# Mutating a minibinder against a bacterial DUF465 domain-containing protein

Target sequence: MSQYDELKAELIATDDEFRRLFEEHQASERRLEEINQKSLLSQEDEAEEKKIKLHKLVLKDRMEGILRAHRESRVSA

Starting binder, 69 residues: QSEEDEEFERFLAELVDLAEEMAKPGSDMTDWQRALIRKYLKRYGEKNKGKIKRYRERRKRRRAARRQQ

Backbone model:
Amino acid sequence: MSQYDELKAELIATDDEFRRLFEEHQASERRLEEINQKSLLSQEDEAEEKKIKLHKLVLKDRMEGILRAHRESRVSA
Amino acid sequence: QSEEDEEFERFLAELVDLAEEMAKPGSDMTDWQRALIRKYLKRYGEKNKGKIKRYRERRKRRRAARRQQ
């Protein structure tokens, strides 16, 4: 397991904000999978799909920022 | 390890989908949303050109099939 994965797992367990972002990302992933199981998408389905993908990117960006801040704090000398 | 690869593959596929939506005429994405998409395309696009090309082709076929219904 990489140092990145270890820090991510630690933050999920110890950082309420990071855990909330992670859980939202996972819920969004599940919703997107439900939409993608359909053989035919309505216009509403496509709009929701786009909204979810943008939301996931926002969540990833915020989680990456927290990870970066933690990594810099841990290796600062 | 393969879990990280699967997560990254999903991320790239979704990023490609967003980039294609951003490129459409009349897209109602905000400047902030566009900047965010471009940030990640710049970060990962060069290193993953082959995968991105493959996802674009797959996306085109999938969307064409769904729109014909």
């Amino acid at each position: 397991m990489s140092q990145y994965d270890e820090l991510k797992a630690e933050l999920i367990a110890t950082d309420d904000e990071f855990r909330r972002l992670f859980e939202e990302h996972q819920a969004s992933e599940r919703r997107l999978e439900e939409i993608n199981q359909k053989s035919l998408l309505s216009q509403e389905d496509e709009a929701e799909e786009k909204k979810i993908k943008l939301h996931k990117l926002v969540l990833k960006d915020r989680m990456e920022g927290i990870l970066r801040a933690h990594r810099e704090s841990r290796v600062s000398a | 390890q393969s879990e990280e690869d699967e997560e990254f593959e999903r991320f790239l596929a979704e990023l490609v989908d967003l980039a294609e939506e951003m490129a459409k005429p009349g897209s109602d994405m905000t400047d902030w949303q566009r900047a965010l998409i471009r940030k990640y395309l710049k970060r990962y696009g060069e290193k993953n050109k082959g995968k991105i090309k493959r996802y674009r082709e797959r996306r085109k076929r999938r969307r064409a099939a769904r729109r014909q219904q």

The site on this DUF465 domain-containing protein is largely helical. Target Leu54, Leu57 and Val58 form a hydrophobic patch among charged residues, including Lys50, Lys53, Lys56, Lys60 and Asp61. The binder's first helix brings Phe11 and Leu18 to this surface and pairs Glu14 and Asp17 with target lysines. Its second helix covers the patch with Trp32, Leu36 and Tyr40.

All structures here are computed models, and the binding outcomes are predictions drawn from them, not measurements. Each variant adds mutations to the parent sequence, meaning the best binder so far.

## Glu14 to Arg and Leu36 to Met

Put simply, Glu14 to Arg with Leu36 to Met is predicted to make this binder stick much less tightly. Glu14 forms a salt bridge with target Lys56, whereas arginine puts a positive charge beside that lysine. Leu36 rests against target Leu57, Val58 and Asp61, while methionine meets Leu54 instead, and the binder shifts. Charge repulsion is a plausible cause, although either mutation could contribute.

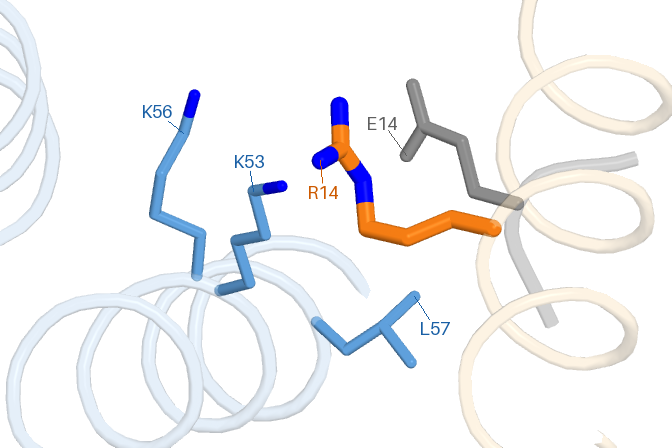
Glu14 to Arg near target Lys53, Lys56 and Leu57, with the old binder overlaid on the new pose (old side chain gray, new orange, target residues blue). These views use one predicted model apiece and draw its polar contacts as dashes; a bond that most other predictions lack is treated as absent in the text.

## Phe11 to Ile, Leu36 to Trp and Arg63 to Gln

Phe11 to Ile, Leu36 to Trp and Arg63 to Gln are expected to lower affinity sharply. In the parent sequence, Phe11 lies against target Leu57 and Lys60, and Arg63 pairs with target Glu46. The variant cannot be placed reliably, so its contacts are unknown. Tryptophan may be too bulky for the space Leu36 fills.

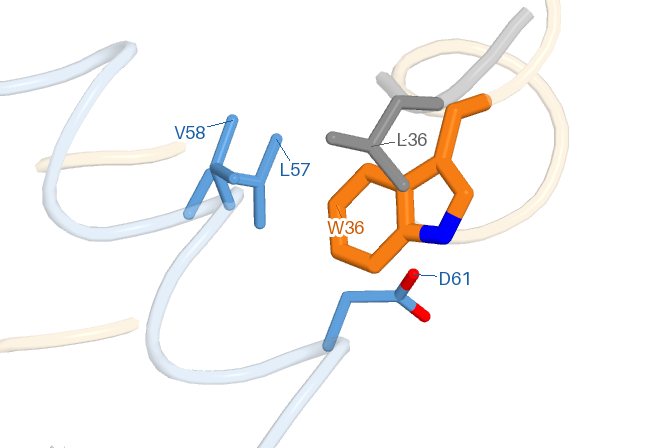
Leu36 to Trp, overlaid on the earlier design's pose, with target Leu57, Val58 and Asp61.

## Met29 to Leu and Gln68 to Ala

Met29 to Leu with Gln68 to Ala is likely an improvement. In a binder loop, Met29 touches target Lys50 and Leu54. Leucine keeps only the Leu54 contact, and binder Glu21 gains a salt bridge to Lys50. Position 68 has no lasting contact in either form. The new bridge may explain the gain, but neither mutation is tested alone. Both enter the parent sequence.

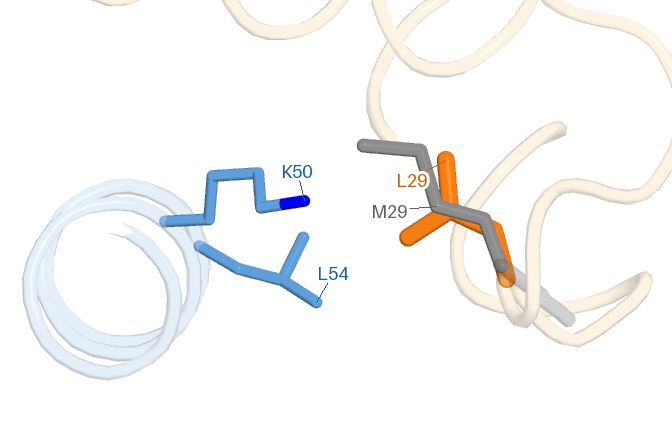
Met29 to Leu, with target Lys50 and Leu54.

## Glu21 to Ile and Arg43 to Glu

Glu21 to Ile with Arg43 to Glu likely gives a looser binder than the parent sequence. Isoleucine still touches target Lys50 but cannot form glutamate's salt bridge. Glu43 removes a positive charge near target Arg68 yet finds no steady partner. The lost bridge may outweigh any relief from repulsion.

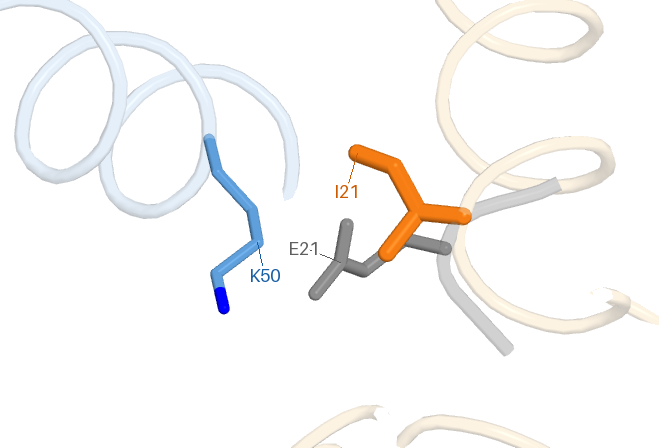
Glu21 to Ile beside target Lys50.

## Glu14 to Asp, Leu18 to Phe and Leu29 to Gln

Glu14 to Asp, Leu18 to Phe and Leu29 to Gln are predicted to make the binder hold far less tightly. Asp14 loses the bridge to target Lys56 and only grazes Leu57. Phe18 keeps leucine's contacts with target Lys53 and Leu54 but trades Leu57 for Lys50, and polar Gln29 leaves Leu54. The binder shifts, and its Asp17 and Trp32 also lose interactions, suggesting that both charge pairing and packing suffer.

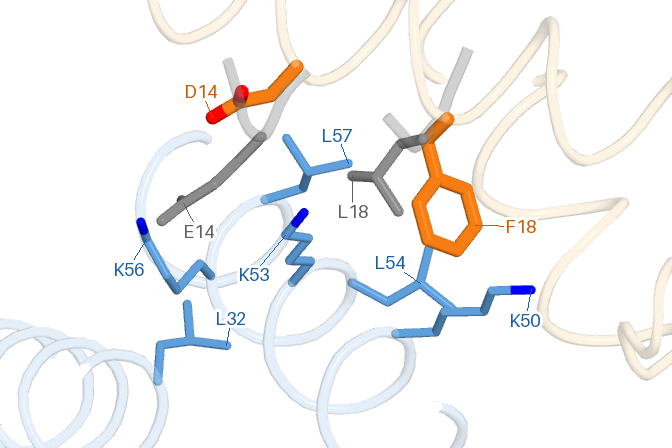
Leu18 to Phe and Glu14 to Asp, with target Lys50, Lys53, Leu54, Lys56 and Leu57.

## Glu14 to Asp and Asn48 to His

Glu14 to Asp with Asn48 to His is expected to lower affinity for the target. Aspartate keeps the bridge to target Lys56 and the contact with Lys53 but, being one methylene shorter, no longer packs against Lys56. Binder loop position 48 has no steady contact before or after, so reduced packing is the more evident explanation.

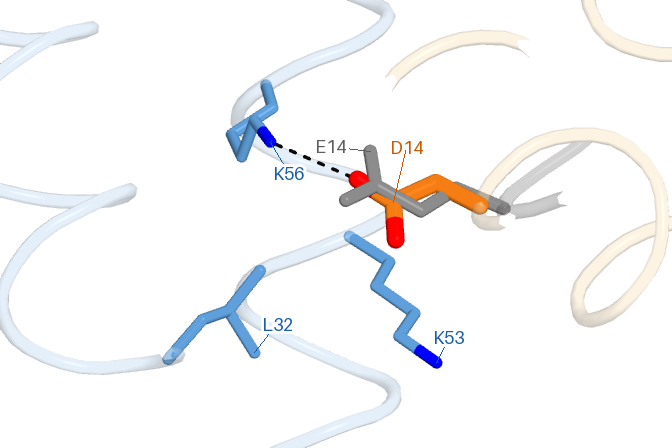
Glu14 to Asp, with target Leu32, Lys53 and Lys56.

## Glu14 to Asp and Tyr55 to Gln

Glu14 to Asp with Tyr55 to Gln is likely a setback. Asp14 again pairs with target Lys56 without lying against it, while neither residue at position 55, in the third helix, engages the target. Binder Leu15 replaces Leu18 against target Leu57, and binder Arg63 reaches target Asn36 and Leu41, apparently without making up the difference.

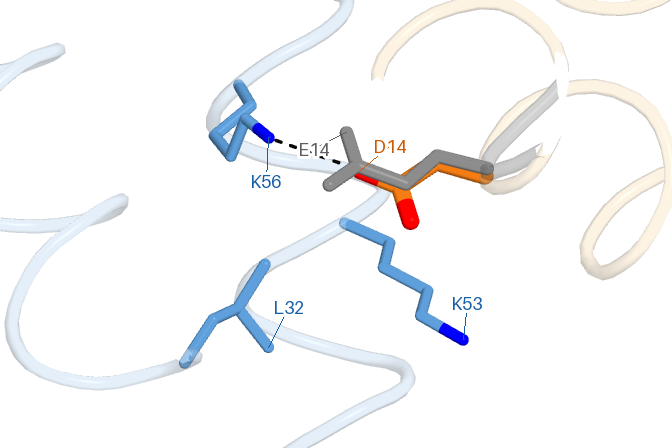
Glu14 to Asp among target Leu32, Lys53 and Lys56.

## Glu14 to Asp, Val16 to His and Gly45 to Ser

Glu14 to Asp, Val16 to His and Gly45 to Ser likely make the binder looser than the parent sequence. Positions 16 and 45 stay off the interface, and Asp14 shows the same loss of packing. Binder Glu7 and Lys24 also approach like charges, target Glu29 and Lys50 respectively. A recurring decline with different companion mutations points toward the aspartate.

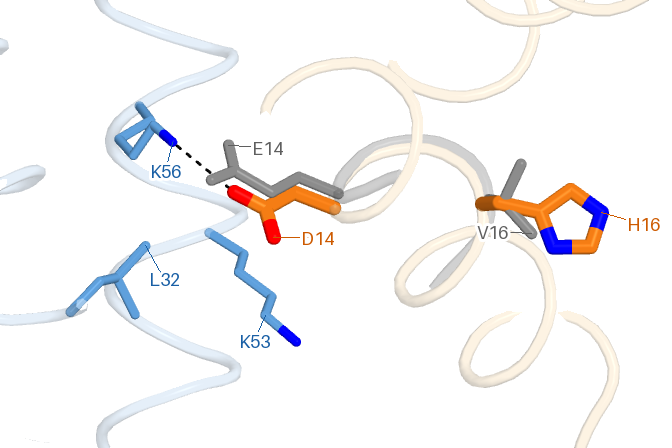
Glu14 to Asp and Val16 to His, with target Leu32, Lys53 and Lys56.

## Phe11 to Trp and Leu36 to Phe

In short, Phe11 to Trp with Leu36 to Phe is predicted to make the binder stick much less tightly. In the parent sequence, Phe11 touches target Lys60, and Leu36 fits against target Leu57, Val58 and Asp61. With both enlarged, no dependable binding arrangement emerges. Crowding is possible, but there are no contacts to confirm it.

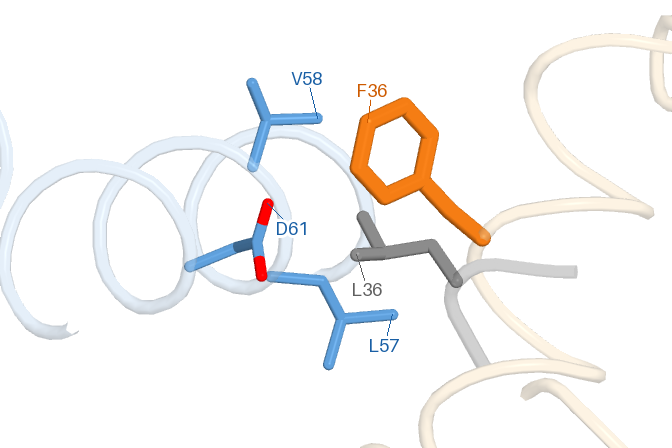
Leu36 to Phe, with target Leu57, Val58 and Asp61.

## Glu14 to Gln and Asp17 to Tyr

Glu14 to Gln with Asp17 to Tyr is expected to lower affinity greatly. These mutations remove the first-helix charges that pair with target Lys56 and Lys53. Gln14 merely brushes the target, Tyr17 leans on target Lys50 and Lys53, and the binder moves. Neutral side chains seem to be poor substitutes opposite these lysines.

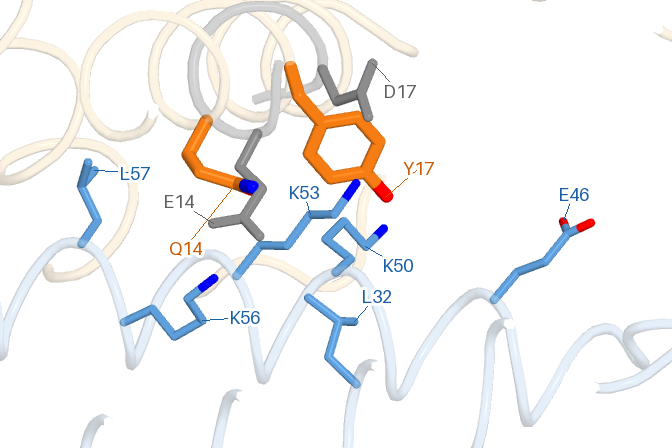
Glu14 to Gln and Asp17 to Tyr, with target residues including Lys50, Lys53, Lys56 and Leu57.

## Gln1 to Ser, Phe8 to Leu and Glu21 to Asp

The combination of Gln1 to Ser, Phe8 to Leu and Glu21 to Asp is likely a wash. Positions 1 and 8 make no steady contact either way, and Asp21 preserves both the packing and the salt bridge with target Lys50. Charge may matter more than length here. The parent sequence stays as it is.

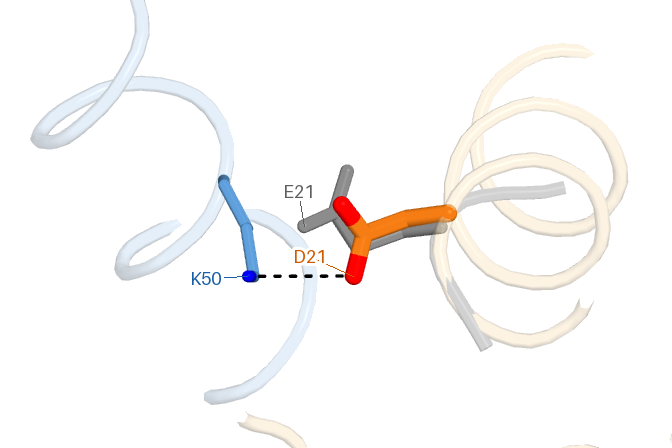
Glu21 to Asp beside target Lys50.

## Gln1 to Ser, Gly26 to Asp and Arg63 to Asn

Gln1 to Ser, Gly26 to Asp and Arg63 to Asn likely make a tighter binder than the parent sequence. None of these positions steadily touches the target in either design, so contacts do not explain the gain. A more negative binder might suit the lysine-rich site, but this is conjecture. All three mutations are carried forward.

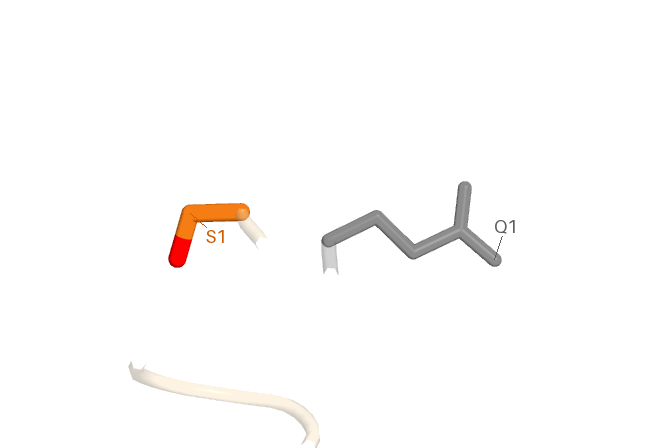
Gln1 to Ser, with no target residue near enough to show.

## Leu36 to Met, Tyr40 to Arg and Arg66 to His

Leu36 to Met, Tyr40 to Arg and Arg66 to His are predicted to make the binder grip far less tightly. Met36 keeps target Leu57 and Val58 but exchanges Asp61 for Leu54. Arg40 retains tyrosine's neighbors and replaces its hydrogen bond to target Asp61 with a salt bridge. His66 loses glancing contacts with target Lys38 and Ser39. These changes hardly explain so large a decline, though the shapes of leucine and tyrosine may matter.

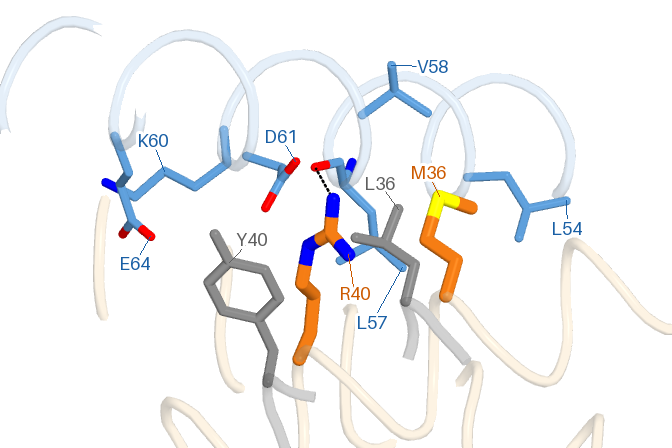
Tyr40 to Arg and Leu36 to Met, with target residues including Leu54, Leu57, Val58 and Asp61.

## Glu6 to Ala and Glu46 to Lys

Glu6 to Ala and Glu46 to Lys in the binder are expected to leave affinity intact. Neither position, one in the first helix and one in a loop, engages the target before or after. The binder becomes more positive without apparent cost, which argues against net charge alone being decisive. Neither mutation is kept.

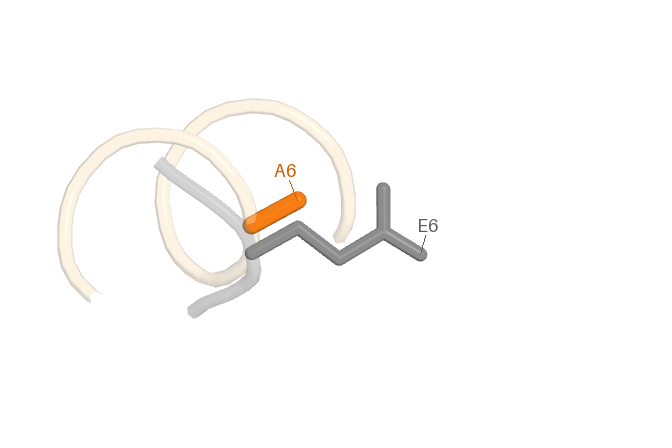
Glu6 to Ala, with no target residue close enough to draw.

## Asp17 to Glu and Lys39 to Leu

Asp17 to Glu with Lys39 to Leu is likely a major setback. Glu17 maintains the packing and bridge with target Lys53, but Leu39 forfeits lysine's bridge to target Asp61. The binder shifts, and its Arg10 loses the pairing with target Glu29. Removing Lys39 is the more obvious suspect, although the longer Glu17 could also displace the helix.

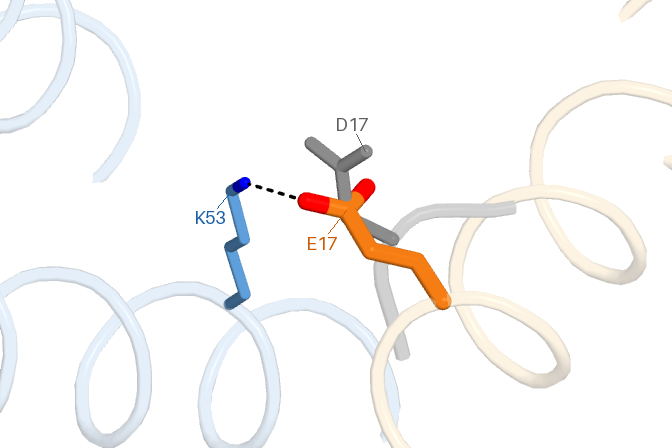
Asp17 to Glu beside target Lys53.

## Glu14 to Asp and Tyr44 to Ile

Glu14 to Asp with Tyr44 to Ile likely yields a looser binder than the parent sequence. Here Glu14 lies against target Leu32, Lys53 and Lys56, whereas aspartate keeps only the Lys53 contact and the Lys56 bridge. Position 44 has no steady partner in either form, so shorter reach again seems responsible.

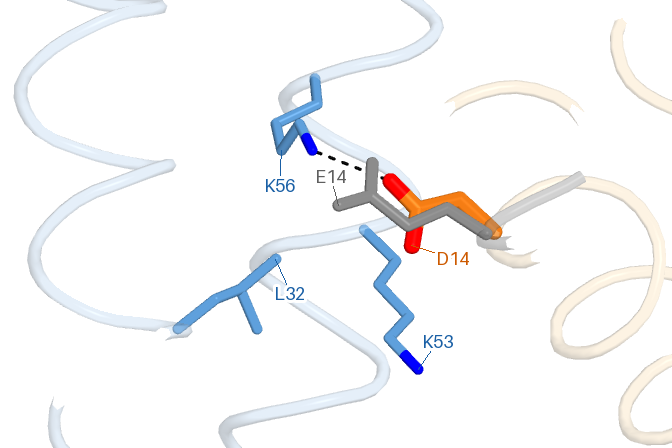
Glu14 to Asp near target Leu32, Lys53 and Lys56.

## The final design and what the target favors

The best design carries Gln1 to Ser, Gly26 to Asp, Met29 to Leu, Arg63 to Asn and Gln68 to Ala. It is predicted to bind far better than the starting binder, and its interface is modeled with confidence.

Final sequence: SSEEDEEFERFLAELVDLAEEMAKPDSDLTDWQRALIRKYLKRYGEKNKGKIKRYRERRKRRNAARRAQ

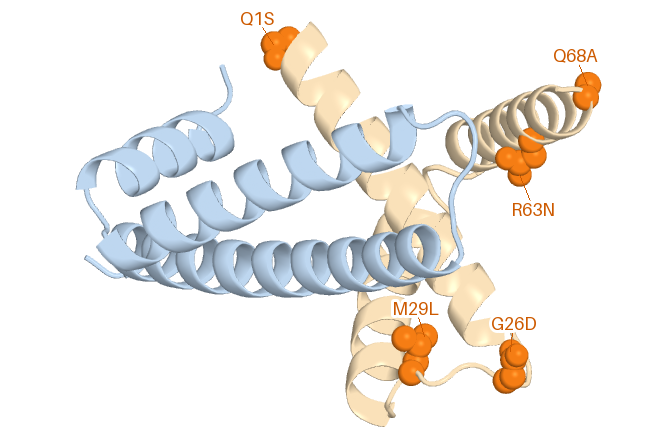
The final complex, with the target pale blue, the binder pale orange and side chains that differ from the start as orange spheres.

The predictions favor acidic binder residues opposite the target's lysines: Glu14 for Lys56, Asp17 for Lys53, and Glu21 and Asp28 for Lys50. Position 14 appears to need glutamate's length as well as its charge, while position 21 seems to accept either acid. Binder Glu7, Arg10 and Lys39 add bridges to target Lys8, Glu29 and Asp61, respectively.

Over the hydrophobic patch, the favored binder retains Leu18, Trp32, Gln33, Leu36 and Tyr40, with Tyr40 also hydrogen bonding to target Asp61 and Phe11 resting on target Lys60. The changes to avoid, all inferred from combined mutations, are shortening Glu14, removing the charges at binder positions 14, 17, 21 or 39, and replacing Phe11, Leu18, Leu36 or Tyr40, whether with larger rings or with more flexible chains.